Target, a bacterial PAS domain-containing protein: MVDESVIDAFQMMWGKFPEGVMLIDKSRHILAVNAACATLGFAEGMICSKMGSPESHRGCLANKALAEQKAKFRKISMDGKEFVSFWVPVVGQDNIFLHFTVGMMVDYGICEETIEN

Starting binder, a nanobody (VHH): QVQLVESGGGLVQAGGSLRLSCAASGFTFSDYMMGWYRQAPGKQRELVAAISEGGDPFYADFVKGRFTISRGNAKNTVYLQMNSLSVEDTAVYYCATMKIYFLPALAETYWGQGTQVTVSS

Predicted starting complex, target first:
């Protein structure tokens, strides 16, 4: 059981983040999702280890992140695009991590401001 | 191209039952997670039930054992049996399919057009 204060903090910090973010425990229960993640159809109460194929779980770094209490990340190339997935332990919560992938819902490559001197 | 066609919605009296169906095409059905979601007026879309590729169901807390999700892989169809319906169950019900490429954070989701369920008191 997770303290409601952790759920509240998660929503406070990530609720407006434009990529889908999940708060997940060691047993792979989804404890919370932000609004972006909810638009993809994910919800509290799902068990992510029971979703997808065995292939979709290859290279998961959650156990390593939790054991070392250090953030882990992995670059993923798919369909000519690159994504970076993160597993980030929560301070003070030994069995809880954040999971999100950058590049999934936001296209970071569309425009760059040019600054000339 | 992915197509999802919901059916089985309609008007039902409180305490009654409905069976929703979602016929899927355009993908290898057994490789995809399937789900039922609902959206009542003025509310956000919410999970009702989901069923994994391997047949493991997940239910929202408000279901309280009243609904059963199932999948018929031979017919490319997902079902939602809804019993003991109440006025709070009135909503548009959407079928969805999800391909999970790399854990839940890297997935593609496709939505049906929805079917109206109206529960009268």
């Amino acid at each position: 059981m997770v303290d409601e204060s952790v759920i509240d903090a998660f929503q406070m910090m990530w609720g407006k983040f434009p990529e889908g973010v999940m708060l997940i425990d060691k047993s792979r229960h989804i404890l919370a999702v932000n609004a972006a993640c909810a638009t993809l159809g994910f919800a509290e109460g799902m068990i992510c280890s029971k979703m997808g194929s065995p292939e979709s779980h290859r290279g998961c770094l959650a156990n390593k992140a939790l054991a070392e209490q250090k953030a882990k990340f992995r670059k993923i190339s798919m369909d000519g695009k690159e994504f970076v997935s993160f597993w980030v332990p929560v301070v003070g919560q030994d069995n809880i991590f954040l999971h999100f992938t950058v590049g999934m819902m936001v296209d970071y490559g569309i425009c760059e401001e040019t600054i000339e001197n | 191209q992915v197509q999802l066609v919901e059916s089985g919605g309609g008007l039902v009296q409180a305490g009654g039952s409905l069976r929703l169906s979602c016929a899927a095409s355009g993908f290898t059905f057994s490789d995809y997670m399937m789900g039922w979601y609902r959206q009542a007026p003025g509310k956000q879309r919410e999970l009702v039930a989901a069923i994994s590729e391997g047949g493991d169901p997940f239910y929202a807390d408000f279901v309280k054992g009243r609904f059963t999700i199932s999948r018929g892989n031979a017919k490319n169809t997902v079902y939602l049996q809804m019993n003991s319906l109440s006025v709070e169950d009135t909503a548009v019900y959407y079928c969805a399919t999800m391909k999970i490429y790399f854990l839940p954070a890297l997935a593609e989701t496709y939505w049906g057009q929805g079917t109206q369920v109206t529960v009268s008191s």

On the target, the site ran from helical Leu40 through a mostly loop stretch that included Phe42, Met46, Lys50 and Met51, and took in strand residues such as Ile76, Met78, Ser85, Trp87, His99 and Thr101. The binder's CDR2 and several framework residues lay against the loop stretch, while its CDR3 also reached the strands. Numbering is sequential along each chain and follows no antibody scheme. All structures and outcomes here were computed, and real binding may differ.

Trial 1 made the CDR2 replacement Ser52Tyr, which was predicted to strengthen the interface. Serine had only grazed target Lys50. Tyrosine rested against Lys50 and Met51 and hydrogen-bonded to the backbone of Ile47, while binder Asp56 formed a salt bridge with Lys50. The longer side chain probably spanned a gap that serine could not. This variant became the parent sequence, the best design so far and the basis for further replacements.

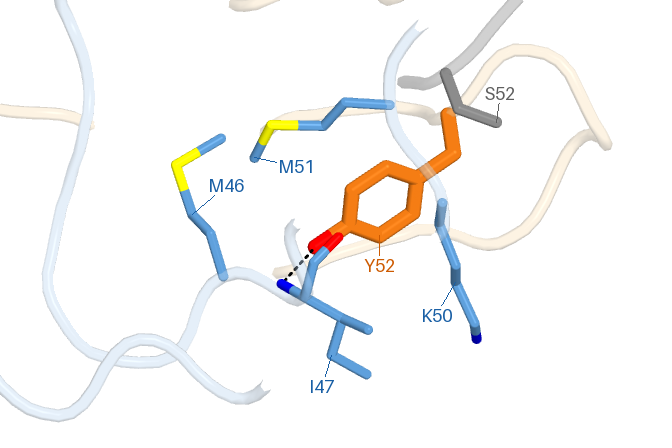
Ser52Tyr, with the old side chain in gray, the new one in orange, and target Met46, Ile47, Lys50 and Met51 in blue. Only one of the repeated predictions is pictured each time, with dashes for its possible hydrogen bonds; the text counts only contacts that most of the models share.

In trial 2, Ala105Thr in CDR3 was expected to come out about level with the parent sequence. Alanine already sat against target His99, Phe100 and Thr101, with a backbone hydrogen bond to Thr101. Threonine made side-chain hydrogen bonds to His99 and Thr101 and touched Met22. The new bonds may only have repaid the cost of taking a hydroxyl out of water. Alanine stayed.

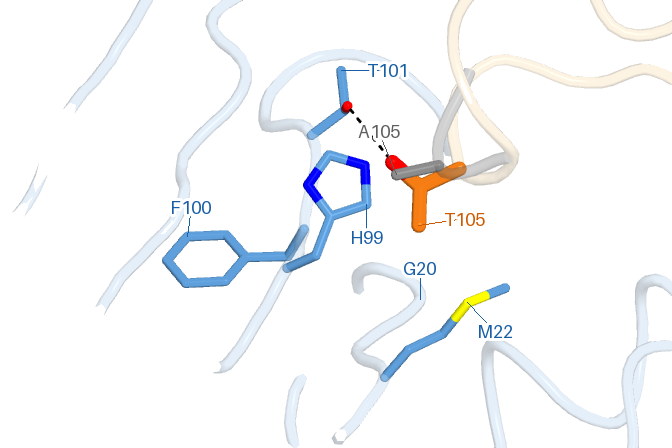
Ala105Thr beside target Met22, His99, Phe100 and Thr101.

The Tyr101Phe variant of trial 3 was predicted to associate about as readily as the parent sequence. Either ring at this CDR3 position lay on target Met78, which suggested that the hydroxyl added little. Tyrosine was retained.

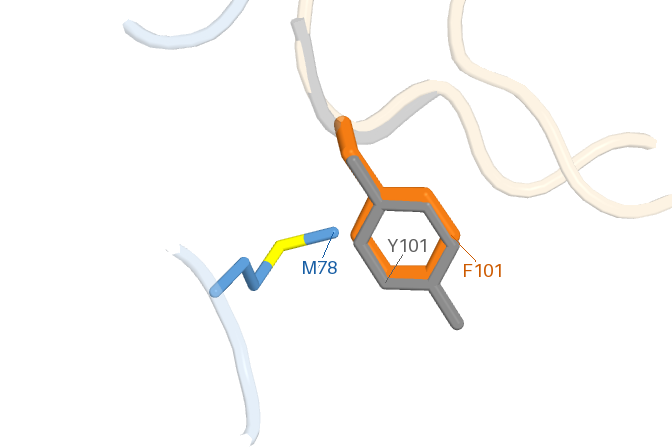
Tyr101Phe beside target Met78.

Trial 4, Met98Lys + Phe102Gly + Leu103Gly + Pro104Val, made the binder less potent in the prediction and was dropped. Within CDR3, the glycines gave up the contacts of Phe102 with target Ile76, Trp87 and their neighbors, and that of Leu103 with His57. Val104 lost target Phe42, while Lys98 added a hydrogen bond to the Leu40 backbone. Lost packing and a floppier loop were plausible causes, though no single replacement could be blamed.

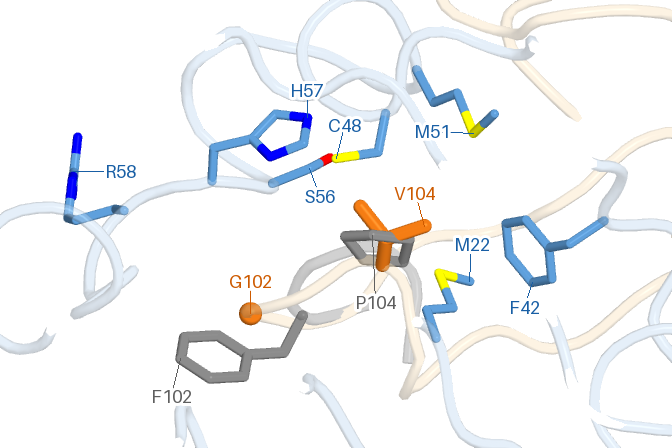
Pro104Val and Phe102Gly with target Met22, Phe42, Cys48, Ser56 and His57.

For Tyr52Ser + Leu103Gly + Pro104Thr + Leu106Tyr, in trial 5, modelled binding was worse. The binder shifted on the target, and Tyr106 lay against target Leu40, Met104 and Met105, away from the Met78 and Phe83 that leucine had covered. CDR2 lost both its hydrogen bond to target Ile47 and its salt bridge with Lys50. The cost may have been spread over both loops, and the parent sequence stood.

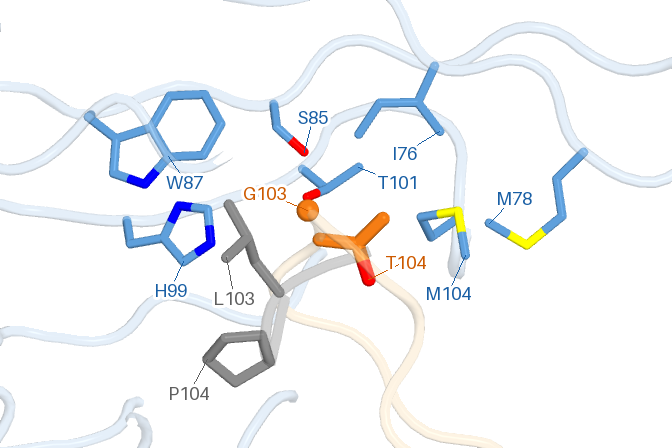
Leu103Gly and Pro104Thr with target Ile76, Ser85, His99 and Thr101.

Trial 6 combined Tyr52Ser + Tyr101Leu + Leu103Gly + Ala105Pro, and the computed consequence for complex formation was a loss. The same CDR2 links to target Ile47 and Lys50 disappeared. Pro105, which has no backbone NH to donate, lost alanine's hydrogen bond to target Thr101 and touched Met22 and Phe42 instead. Leu101 still reached target Met78, making it a less likely cause. None of these was kept.

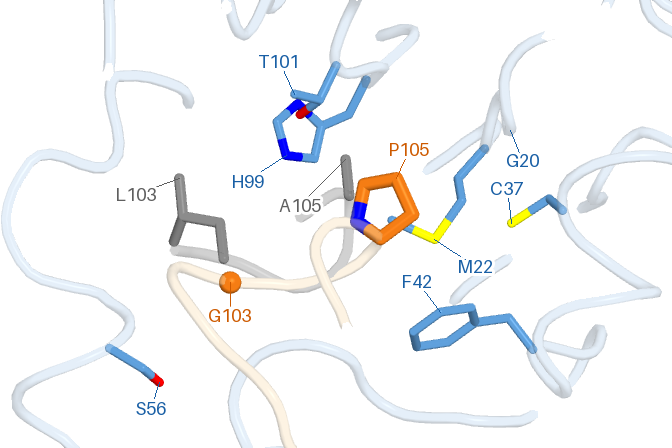
Ala105Pro and Leu103Gly with target Met22, Phe42, Ser56, His99 and Thr101.

In trial 7, Phe102Leu left the predicted strength of the interface essentially intact. Leucine held on to target Ile76 and Trp87 but no longer reached Gly59, Arg74 or Ser85, so the ring's wider footprint seemed dispensable. With nothing gained, phenylalanine remained.

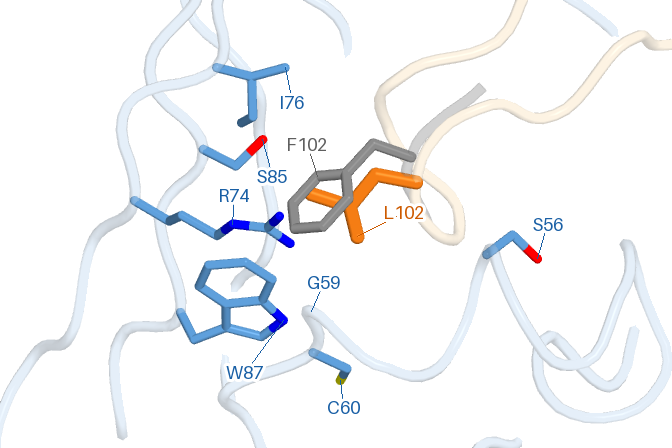
Phe102Leu among target Gly59, Arg74, Ile76, Ser85 and Trp87.

Trial 8, Phe102Leu + Leu103Ser + Leu106Met + Thr109Tyr, was expected to fall far behind the parent sequence and was discarded. Tyr109 touched target Leu40 and Phe42 but lacked threonine's hydrogen bond to the Leu40 backbone, and binder Ala105 lost its bond to Thr101. Ser103 did bond to target His99, and Met106 preserved leucine's contacts. Since Phe102Leu alone had been tolerated, the other replacements or their combination were probably responsible.

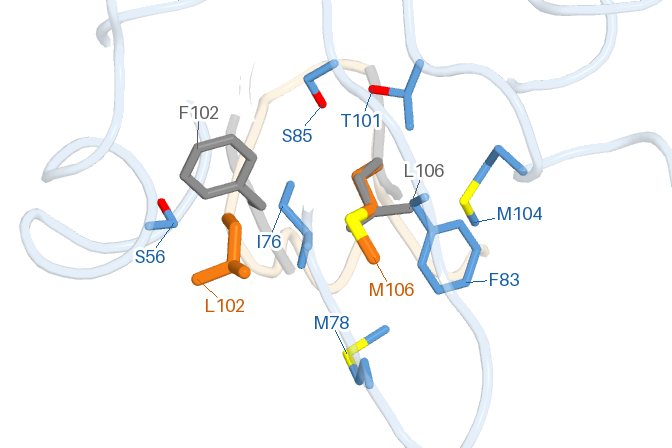
Phe102Leu and Leu106Met with target Ile76, Met78, Phe83 and Met104.

The Phe58Tyr + Ile100Asp + Phe102Glu + Pro104Thr variant of trial 9 was predicted to associate less readily. It gained polar links to the target: Tyr58 in CDR2 to the Glu44 backbone, Asp100 and Thr104 to Ser56, and Glu102 to Arg74 through a salt bridge. However, binder position 100 left target Met51, position 102 left Ile76 and Trp87, and position 104 left Met22 and Phe42. The polar links apparently did not make up for this nonpolar packing, and the parent sequence was unchanged.

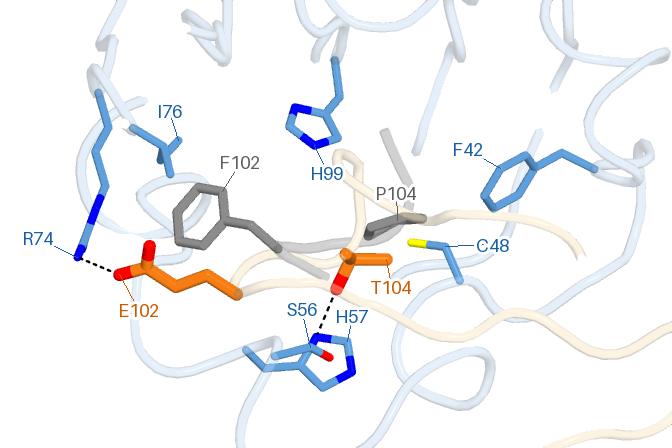
Phe102Glu and Pro104Thr with target Cys48, Ser56, His57, Arg74 and Ile76.

Trial 10, Glu53Ser + Ile100His + Leu103Asn + Ala105Ser, rendered the binder more potent in the prediction. Where Leu103 had touched target His57, asparagine lay against Trp87 and hydrogen-bonded to Ser85 and His99. Ser105 bonded to target His99 and Thr101, with both side-chain and backbone atoms involved. His100 kept target Met51 and exchanged Gly52 for Phe42, while Ser53 gave up glutamate's bond to Gly52 and made no lasting contact. Compact polar side chains seemed to suit the polar groups on the strands, although no replacement was isolated. All four entered the new parent sequence.

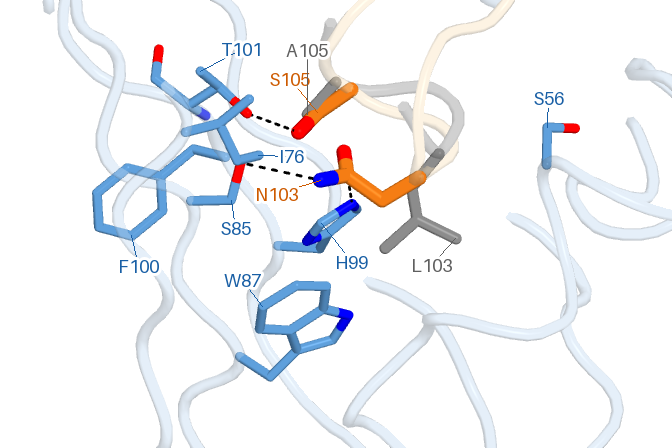
Ala105Ser and Leu103Asn with target Ser85, Trp87, His99, Phe100 and Thr101.

For Tyr52Trp + Met98Val + Asn103Arg + Ser105Thr, in trial 11, computed binding was far worse than for the new parent sequence. Arg103 lost the hydrogen bond to target His99 and brought its positive charge close to Arg74, a likely source of repulsion. Trp52 packed broadly but made no bond to target Ile47, and the shorter Val98 fell away from Gly41 and Phe42. Thr105 retained most of serine's contacts. The set was rejected.

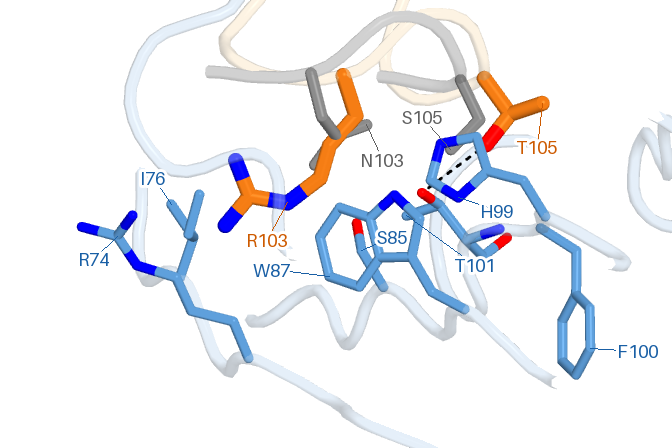
Asn103Arg and Ser105Thr with target Arg74, Ser85, Trp87, His99 and Thr101.

Trial 12, Pro104Ser, made little difference to predicted complex formation. Serine stayed against target Cys48 and traded proline's contact with His99 for a hydrogen bond to His57. The rigid ring thus appeared unnecessary in this background, but the parent sequence kept it.

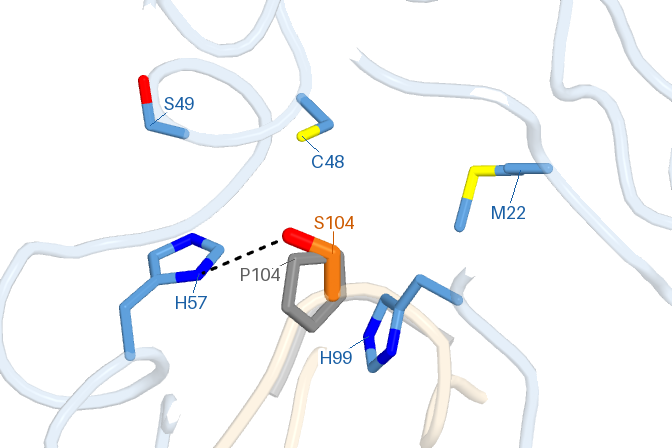
Pro104Ser beside target Cys48, His57 and His99.

In trial 13, Tyr52Trp + His100Leu + Tyr101Ile + Phe102Asp weakened the modelled interface and was set aside. Tryptophan again failed to bond to target Ile47, Leu100 lost Phe42, and binder Leu106 came away from Met104. Ile101 still touched target Met78. Asp102 formed a salt bridge with target Arg74, but as in trial 9, that pairing seemed too little to offset the accompanying losses.

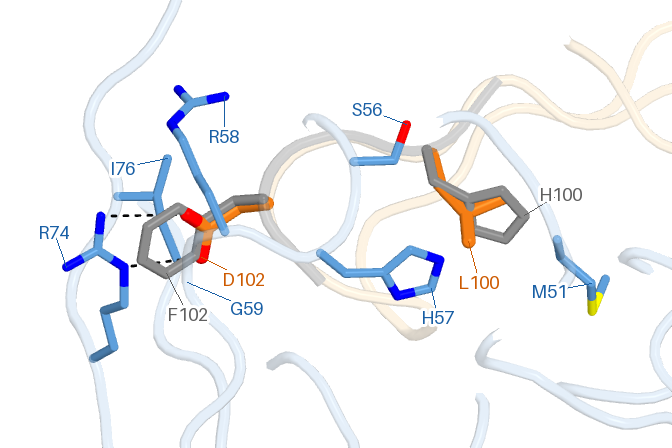
Phe102Asp and His100Leu with target Met51, Ser56, Gly59, Arg74 and Ile76.

Phe102Gln, in trial 14, was expected to finish roughly even with the parent sequence and was not adopted. In this background phenylalanine rested only on target Ile76. Glutamine preserved that contact, and its backbone hydrogen-bonded to those of Ser56, Gly59 and Cys60. Together with trial 7, this suggested that position 102 did not need an aromatic ring.

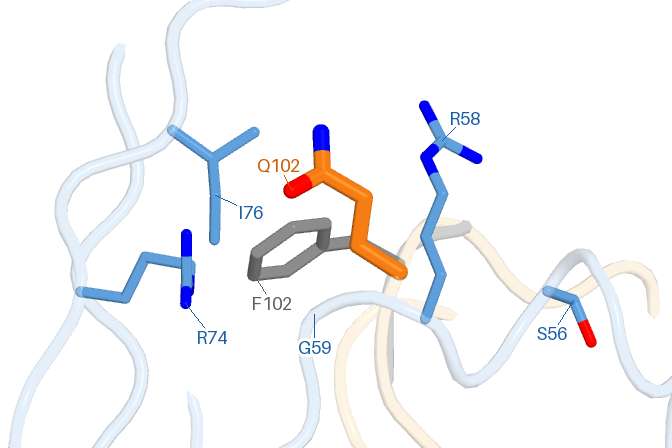
Phe102Gln among target Ser56, Gly59, Arg74 and Ile76.

The Thr109Phe variant of trial 15 was predicted to associate less readily. Near the end of CDR3, the ring spread over target Leu40, Gly41 and Phe42 but could not replace threonine's hydrogen bond to the Leu40 backbone. Binder Met98 also lost target Gly41, and His100 lost Phe42. The missing bond and the added bulk may both have mattered, consistent with Tyr109 in trial 8. Threonine stayed.

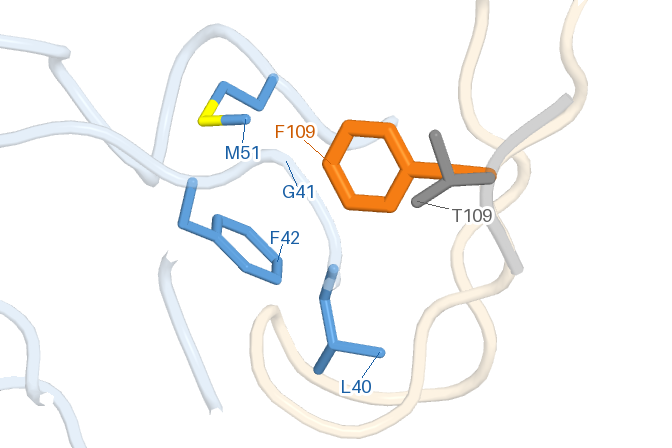
Thr109Phe beside target Leu40, Gly41, Phe42 and Met51.

Trial 16, Tyr52Ser alone, lowered the binder's predicted potency. The hydrogen bond to target Ile47 vanished, Lys50 was only brushed, and Met33 in the binder's CDR1 lost target Met46. This mirrored trial 1 and indicated that tyrosine still helped alongside the revised CDR3, so it was kept.

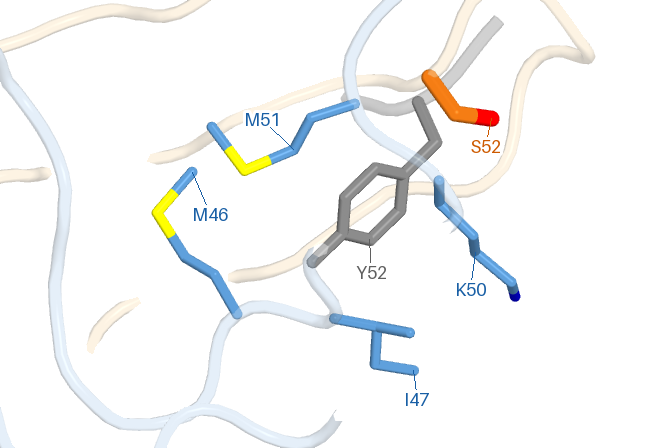
Tyr52Ser beside target Met46, Ile47, Lys50 and Met51.

For Met98Ser + His100Leu + Tyr101Leu + Asn103Gly, in trial 17, modelled binding was worse. Ser98 lost methionine's packing on target Gly41, Phe42 and Met51, and Leu100 also left Phe42, while Leu101 held Met78. Gly103 had no side chain to bond with target Ser85 and His99, and binder Ser105 lost part of its own bonding. Wider packing by binder Phe102 apparently did not compensate, and the parent sequence stood.

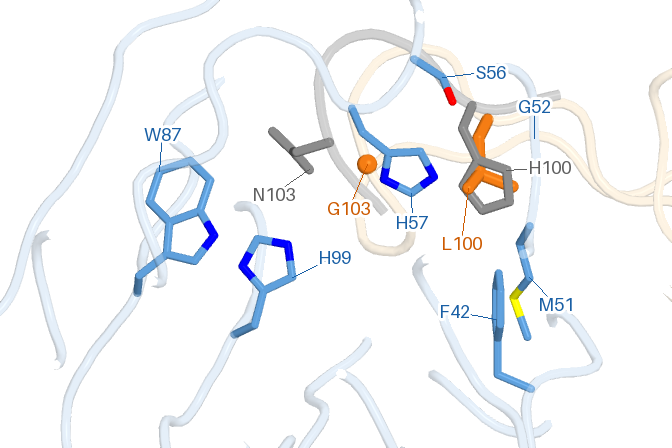
Asn103Gly and His100Leu with target Phe42, Met51, Ser56, Trp87 and His99.

The best design overall came from trial 10. It carried Ser52Tyr + Glu53Ser + Ile100His + Leu103Asn + Ala105Ser and was predicted to bind far better than the starting nanobody, with a confidently modelled interface.

Final binder: QVQLVESGGGLVQAGGSLRLSCAASGFTFSDYMMGWYRQAPGKQRELVAAIYSGGDPFYADFVKGRFTISRGNAKNTVYLQMNSLSVEDTAVYYCATMKHYFNPSLAETYWGQGTQVTVSS

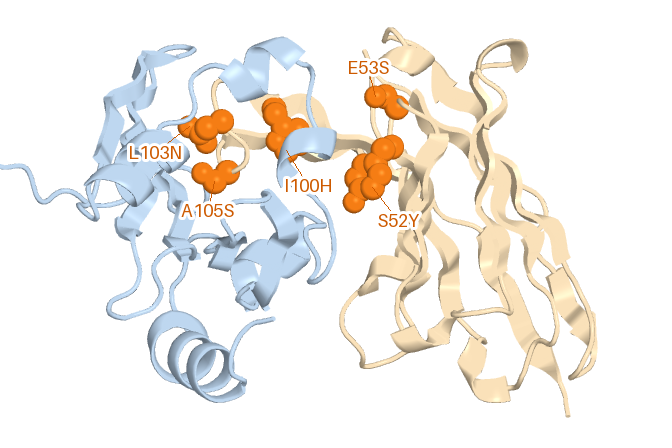
The whole final complex, with the target in pale blue, the binder in pale orange, and side chains that differ from the start as orange spheres.

For this target, the predictions most clearly favored two binder hydroxyls that reached its backbone: Tyr52, bonding to Ile47 while lying on Lys50, and the small Thr109, bonding to Leu40. Single replacements supported both. Grouped replacements gave less direct support for Met98 and His100 covering target Phe42 and Met51, and for compact, neutral hydrogen-bonding residues against the strands, with Asn103 meeting Ser85 and His99 and Ser105 meeting His99 and Thr101. There was room for variation elsewhere in the binder, since Phe at 101, Leu or Gln at 102, and Ser at 104 each made little predicted difference.

The predictions disfavored serine at binder position 52 and an aromatic ring at 109. Tryptophan at 52, short side chains at 98, acids at 102, glycine, serine or arginine at 103, and proline at 105 appeared only in combinations computed to bind less well, so they were suspect without being individually ruled out. Overall, new polar contacts were favored where the backbone hydrogen bonds to target Leu40 and Ile47 and the packing around Phe42 and Met51 were preserved.